Antibody substitutions against a PqqD family protein

The target is a bacterial HPr-rel-A system PqqD family protein, or possibly one domain of it. The site bound in the model spans helices, strands and nearby loops, mixing hydrophobic patches, polar and acidic side chains, and exposed backbone.

Target sequence: MTTRIKDLAVSDNGFVFDPYSGSSFTTNAVGLHIIRRLQANASRSAILQSLDERFEGLTETLDRDLDDFLLVLRQQKLVDPDFRL

Starting antibody Fv: VH: QITLKESGPTLVKPTQTLTLTCTVSGFSLTSYGVNWIRQPPGKALEWLGVIEEDNSKDYNAAFMSRLTITKDNSKNQVVLTMNNMDPVDTATYYCARGLYPFVGLGLAYWGQGTLVTVSS VL: DIQMTQSPSSLSASVGDRVTITCKASQDIFKQLAWYQQKPGKAPKLLIYDASTRHTGVPDRFSGSGYGTDFTFTISSLQPEDIATYFCQQLFSHPFTFGQGTKLEIK

Structure prediction before any mutation:
Amino acid sequence: MTTRIKDLAVSDNGFVFDPYSGSSFTTNAVGLHIIRRLQANASRSAILQSLDERFEGLTETLDRDLDDFLLVLRQQKLVDPDFRL
Amino acid sequence: QITLKESGPTLVKPTQTLTLTCTVSGFSLTSYGVNWIRQPPGKALEWLGVIEEDNSKDYNAAFMSRLTITKDNSKNQVVLTMNNMDPVDTATYYCARGLYPFVGLGLAYWGQGTLVTVSS
Amino acid sequence: DIQMTQSPSSLSASVGDRVTITCKASQDIFKQLAWYQQKPGKAPKLLIYDASTRHTGVPDRFSGSGYGTDFTFTISSLQPEDIATYFCQQLFSHPFTFGQGTKLEIK
């Protein structure tokens, strides 16, 4: 399996579309930031640090919230089923 | 267990300001946004707006001039304020949360709703 | 704003019937559509998201399909407890607008 994260069409309003599978979803500003960092090959720690710097009010559950978001990406087949960050 | 509960029920006079508090339990307001929706008796649901986990807000343009949504993360409270109430604003008001963090897939968790009556 | 138009506005059917409700969007919303059930005096209950994915605990007689502007919700074999109003919601862009609803009754 290959991830297509770099090939995702991503709009500023948070719409995410995979032109190969036709899968899509809408995300908010935090999710959009995560997708763009994944497209840039950012590490888990770099993503968490950039979220803390970019967004006010995100807290100690951010690791778990990131994992839940990555679960959605796996369910949408936007990353490999065993993808780990 | 995830719960949301709107304050009320509320009787308001025309021109007065409505304030509703949504108290949440079982999740953090730093992880999920909270939406406000209303339903006039016998009519369609209307999406009013959202306050996201990062405190950003977006409002339905039809209500934007008189609507404010705020929150207090430490109190697990989201507050809707709507100015200049009119009898046509009589409705059941709901707060609701989406299924997953950061994504709009559907509103999986709803409060029981609170009736707001606007009448002299 | 994206308008969501449901058909029919009301419907009567017998227990065991196949029931179909449609929802049309005024513009392309891809698969960003949810279906809800609402019983009188209760909050809406999420049934289907992503046009066709059943939410946890939803019986498999409920299904959804569609992409783009035309969406269909189906109850394969109507049960007495399915008396409710059903409505769609687009989740492509704010405001996340709802259809006007379809009232389902059993004759």

Antibody residues carry the prefix HC (heavy chain) or LC (light chain), and residues without a prefix belong to the target. Numbering runs sequentially along each chain. All structures and outcomes here come from computation, and none is measured in an experiment.

Round 1. Problem: HC P101, in CDR-H3, rests against the helical residues D65 and D68. How does HC P101→Y compare with the starting design? Solution: Predicted binding is greatly reduced, and proline stays. The variant cannot be placed reliably on the target, so its contacts are unknown. Proline may hold the loop in a useful shape, or tyrosine may be too bulky here.

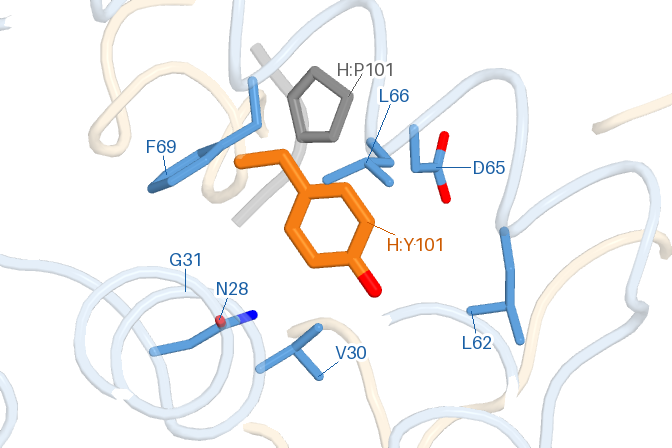
HC P101→Y near N28, V30, G31, L62, D65, L66 and F69, with the old side chain gray, the new one orange and target residues blue. In every panel, a dashed line is a polar contact in that particular model; the text counts only contacts that most of the models share.

Round 2. Problem: HC Y100, also in CDR-H3, lies against V72 and hydrogen-bonds to Q75. What follows from HC Y100→G? Solution: The variant is far inferior by the score and is dropped. The model finds no dependable arrangement for the complex. Glycine leaves no side chain to cover V72 and probably loosens the loop as well.

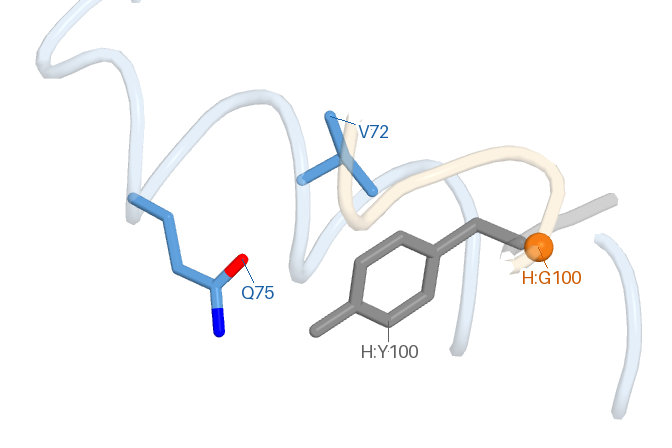
HC Y100→G laid onto the earlier design's pose, with V72 and Q75.

Round 3. Problem: HC Y100→F removes just the hydroxyl from the residue that meets V72 and Q75. What is the effect? Solution: Predicted binding is essentially unchanged, so tyrosine remains. Phenylalanine still covers V72 but cannot bond to Q75. Among other shifts, T26 gains a hydrogen bond from LC Q32 and loses one from the LC L91 backbone. The hydroxyl appears dispensable.

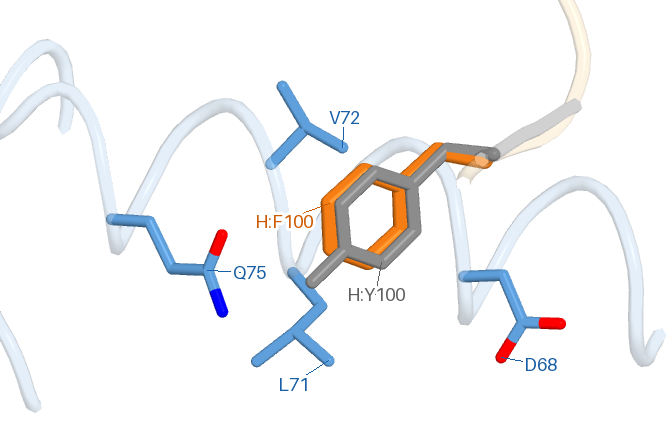
HC Y100→F beside D68, L71, V72 and Q75.

Round 4. Problem: HC Y100→L offers a branched aliphatic side chain in place of the tyrosine at V72 and Q75. How does it fare? Solution: It is inferior by the score and is not kept. Leucine touches V72 and lacks the Q75 bond, just as phenylalanine does, so the contacts do not explain the difference. A flat ring may fit this version of the interface better.

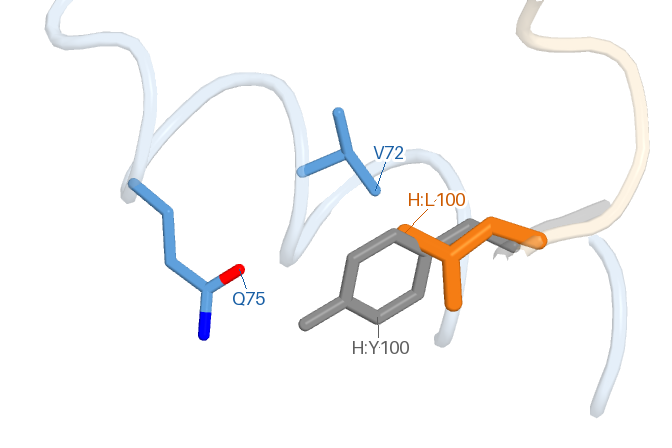
HC Y100→L with V72 and Q75.

Round 5. Problem: LC F30, in CDR-L1, sits against the strand residues F15 and F17. What does LC F30→Y do? Solution: It leaves predicted binding about the same, and phenylalanine is retained. Tyrosine meets the same aromatic partners, which suggests that the ring does the work and the hydroxyl adds little.

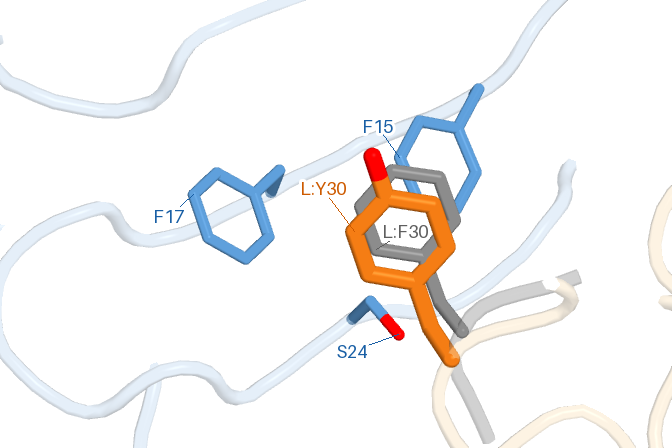
LC F30→Y beside F15, F17 and S24.

Round 6. Problem: HC Y100→H swaps the tyrosine contacting V72 and Q75 for a smaller, more polar ring. What happens? Solution: Predicted binding is reduced, leaving the starting sequence as the best design so far. The antibody docks differently, and the histidine has no consistent partner. Aromatic character alone seems insufficient, perhaps because this polar ring is a poor match for V72.

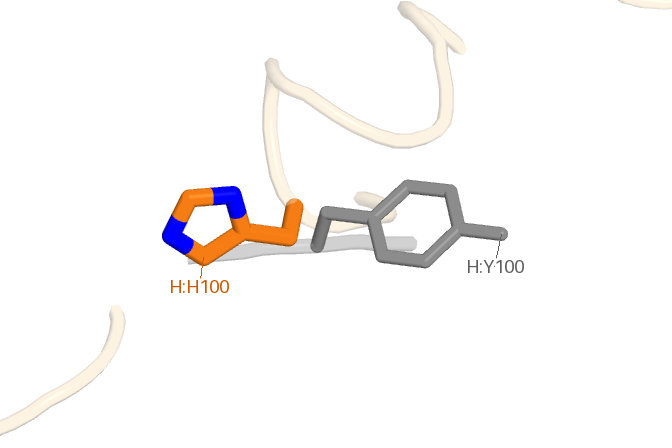
HC Y100→H, with the old binder laid onto the new pose and no target residue near enough to draw.

Round 7. Problem: HC N55 in CDR-H2 has no persistent target contact, and HC L105 in CDR-H3 only grazes F25. LC K31 in CDR-L1 lies along S23 and S24, hydrogen-bonding to Q76 and the S24 backbone. What results from HC N55→G/HC L105→R/LC K31→Q? Solution: Predicted binding is improved, and all three substitutions carry forward. HC G55 still has no regular partner, while HC R105 reaches V72 and hydrogen-bonds to Q75. LC Q31 keeps the strand contacts and trades the Q76 bond for another to S24. Elsewhere, LC F30 and LC Q32 settle against S24, while HC V103 leaves F69. The new polar contacts may help, but this round cannot assign credit to any single substitution.

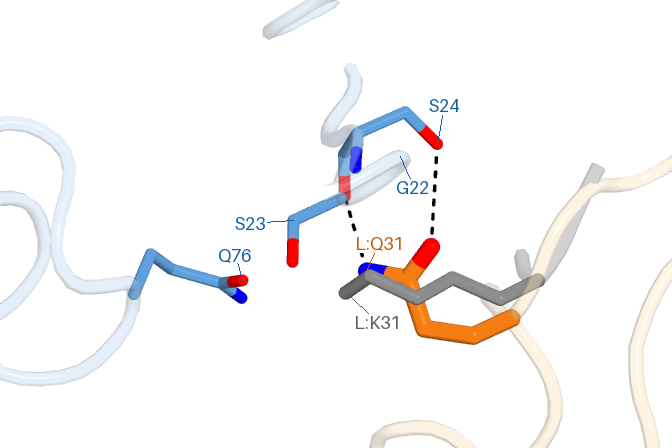
LC K31→Q with G22, S23, S24 and Q76.

Round 8. Problem: HC E53, in CDR-H2, hydrogen-bonds to N28 and leans on V30 and L58. How does HC E53→Q compare with the best design so far? Solution: It is inferior by the score, so glutamate stays. Glutamine preserves the N28 bond and the L58 contact but loses V30. Since the side chains are similar in size, charge may matter, as a carboxylate generally accepts hydrogen bonds more strongly than an amide.

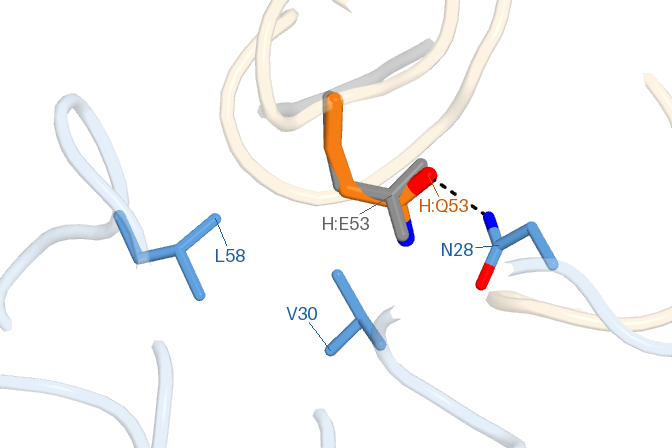
HC E53→Q beside N28, V30 and L58.

Round 9. Problem: HC Y32, in CDR-H1, just brushes D68. What is the effect of HC Y32→E? Solution: Predicted binding is roughly unchanged, and the substitution is not adopted. Glutamate finds no lasting partner, while HC T30 slips off L58 and HC E53 off V30. The position is probably peripheral enough for the new charge to avoid the acidic D68.

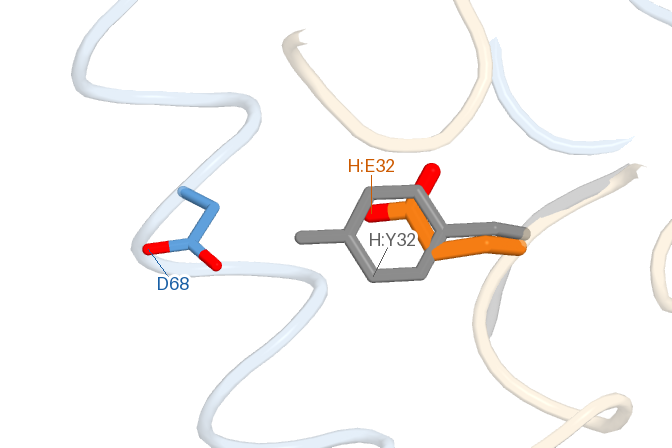
HC Y32→E with D68.

Round 10. Problem: HC D54, in CDR-H2, lies against V30 and F55. What does HC D54→Y do? Solution: The variant is superior by the score and becomes the best design so far. Tyrosine keeps those partners, extends to N28, A29 and L58, and hydrogen-bonds to the A29 backbone. A broad ring likely suits this largely hydrophobic patch better than a small charged group, even though HC T30 gives up L58 and HC E53 gives up V30.

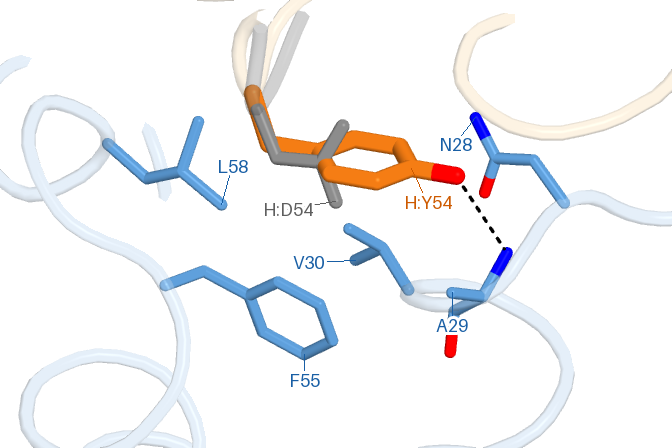
HC D54→Y among N28, A29, V30, F55 and L58.

Round 11. Problem: HC S28, in CDR-H1, makes only glancing contact with T61. What follows from HC S28→G? Solution: Predicted binding stays about level, and serine remains. Glycine does not engage the target consistently, so the serine side chain probably contributes little at this edge of the site.

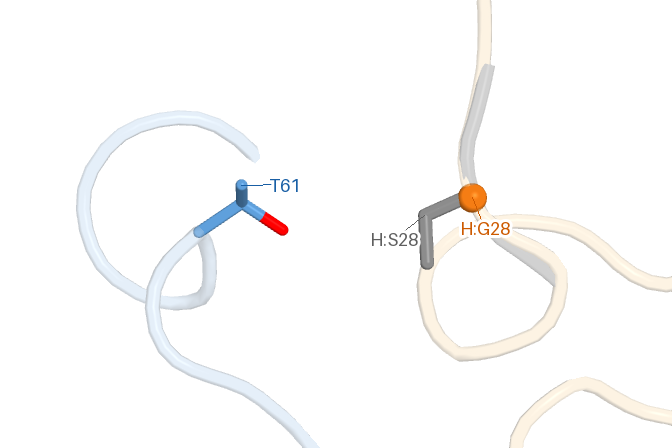
HC S28→G with T61.

Round 12. Problem: HC E53 now hydrogen-bonds to N28 and rests on L58. How does HC E53→T fare? Solution: Predicted binding is sharply reduced, and the variant is discarded. Threonine only skims N28, V30 and L58, without the hydrogen bond. CDR-H3 contacts change too: HC P101 loses D65, and HC V103 and HC R105 lose V72, although HC V103 regains F69. Together with round 8, this suggests that both reach and charge matter here.

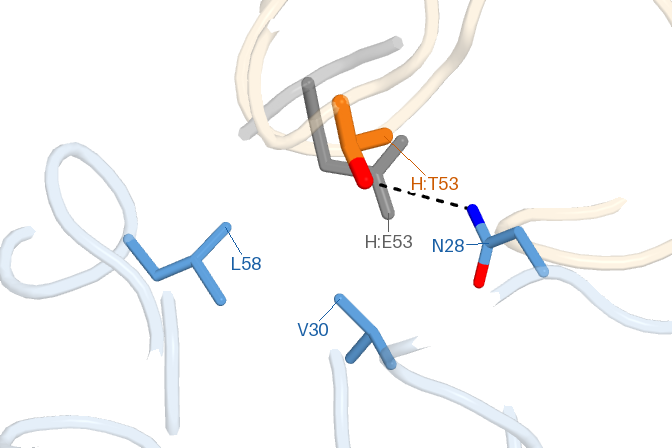
HC E53→T beside N28, V30 and L58.

Round 13. Problem: LC Q31 currently touches S23 and hydrogen-bonds to the S24 backbone. What happens with LC Q31→H? Solution: The two designs are about equal by the score, so glutamine stays. Histidine reproduces both interactions, suggesting that either of these polar, largely uncharged side chains can serve along the strand.

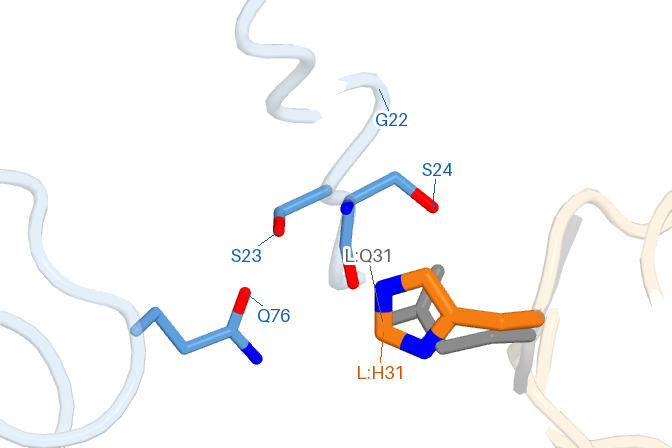
LC Q31→H with G22, S23, S24 and Q76.

Round 14. Problem: LC Q31→K puts the starting residue back in place of the glutamine at S23 and S24. What is the result? Solution: The variant is far inferior by the score, and glutamine is kept. Lysine bonds to Q76 but misses the strand, and LC F30 and LC Q32 stop packing against S24. Its long, charged side chain may be drawn toward the helix at the strand's expense. This isolates the value of LC Q31 in the present design and hints that it contributes in round 7.

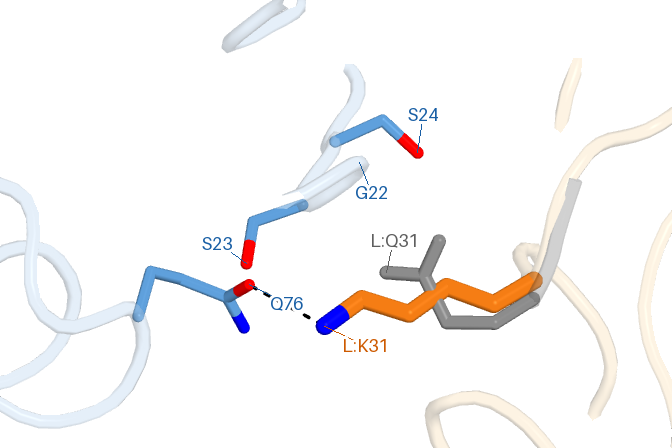
LC Q31→K with G22, S23, S24 and Q76.

Round 15. Problem: HC G104, in CDR-H3, pairs with T26 through a hydrogen bond between their backbones. What does HC G104→Y do? Solution: Predicted binding is improved, and the substitution carries forward. The backbone bond survives, and the new side chain spreads over T26, T27 and N28. HC V103 also gains T27, while HC F102 loses its backbone bond to T27 and its contact with G31. The ring apparently fills free space without disrupting the pairing with T26.

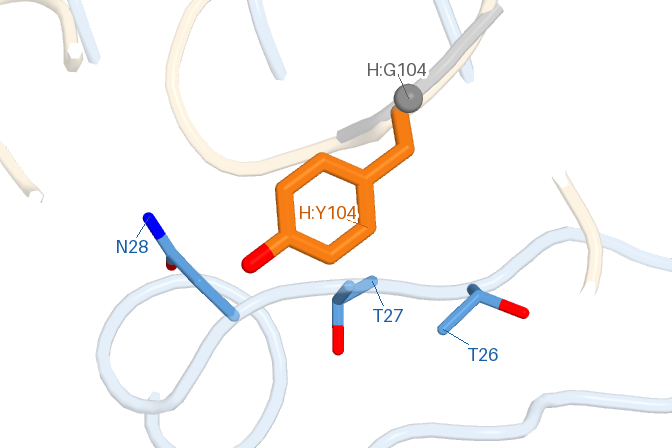
HC G104→Y beside T26, T27 and N28.

Round 16. Problem: HC Y100 still lies against V72 and bonds to Q75. How does HC Y100→T compare with the best design so far? Solution: Predicted binding is about unchanged, and tyrosine is retained. Threonine keeps the V72 contact without the Q75 bond, so a ring is not essential here. Its branched shape may suit the loop, or the substitutions adopted since round 6, including HC R105 at Q75, may make the position more tolerant.

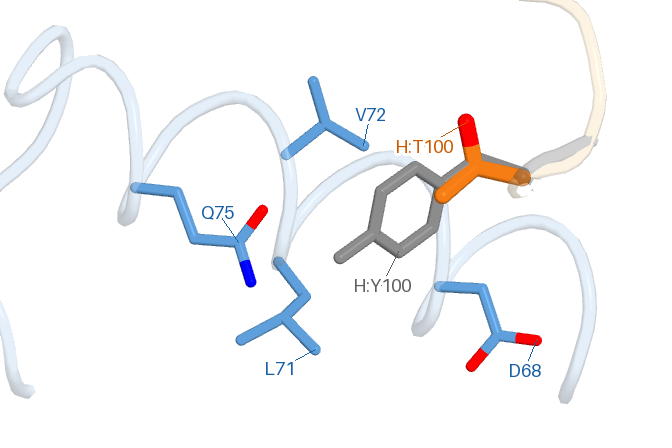
HC Y100→T beside D68, L71, V72 and Q75.

The best design overall comes from round 15 and carries HC D54→Y/HC N55→G/HC G104→Y/HC L105→R/LC K31→Q. It is far superior to the start by the score, and its interface is modelled with confidence.

Final sequence: VH: QITLKESGPTLVKPTQTLTLTCTVSGFSLTSYGVNWIRQPPGKALEWLGVIEEYGSKDYNAAFMSRLTITKDNSKNQVVLTMNNMDPVDTATYYCARGLYPFVYRGLAYWGQGTLVTVSS VL: DIQMTQSPSSLSASVGDRVTITCKASQDIFQQLAWYQQKPGKAPKLLIYDASTRHTGVPDRFSGSGYGTDFTFTISSLQPEDIATYFCQQLFSHPFTFGQGTKLEIK

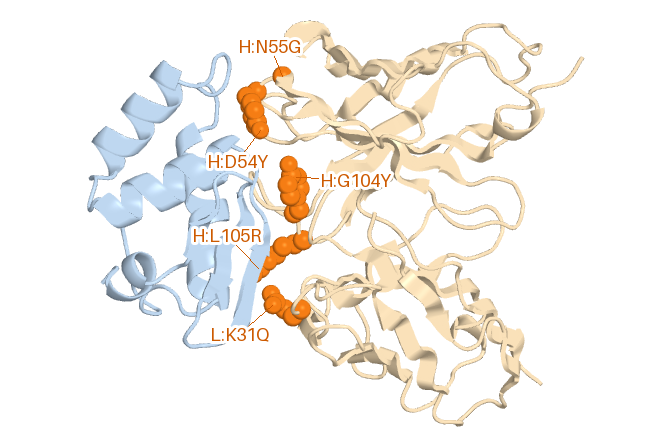
The whole final complex, with the target pale blue, the antibody pale orange and side chains that differ from the start as orange spheres.

The predictions favor a binder that pairs with the target's exposed backbone and covers the hydrophobic surface beside it. In CDR-H3, this means tyrosine at HC 104 over T26 to N28, and proline at HC 101 against D65 and D68. HC F102 and HC V103 cover a patch that includes F25, V30, I34 and F69, though neither is varied. HC R105 bonds to Q75, but its separate contribution, like that of HC G55, is untested. HC 100 meets V72 about equally well with tyrosine or phenylalanine in the starting design, and with tyrosine or threonine in the final one.

In CDR-H2, the predictions favor a long acidic side chain at HC 53 to reach N28, and tyrosine at HC 54 over A29, V30 and F55. In CDR-L1, an aromatic ring at LC 30 suits F15 and F17, while glutamine or histidine at LC 31 bonds to the S24 backbone. The peripheral positions HC 28 and HC 32 appear to matter little.

The choices predicted to weaken binding are tyrosine at HC 101, glutamine or threonine at HC 53, lysine at LC 31 and, at least in the starting design, glycine, leucine or histidine at HC 100.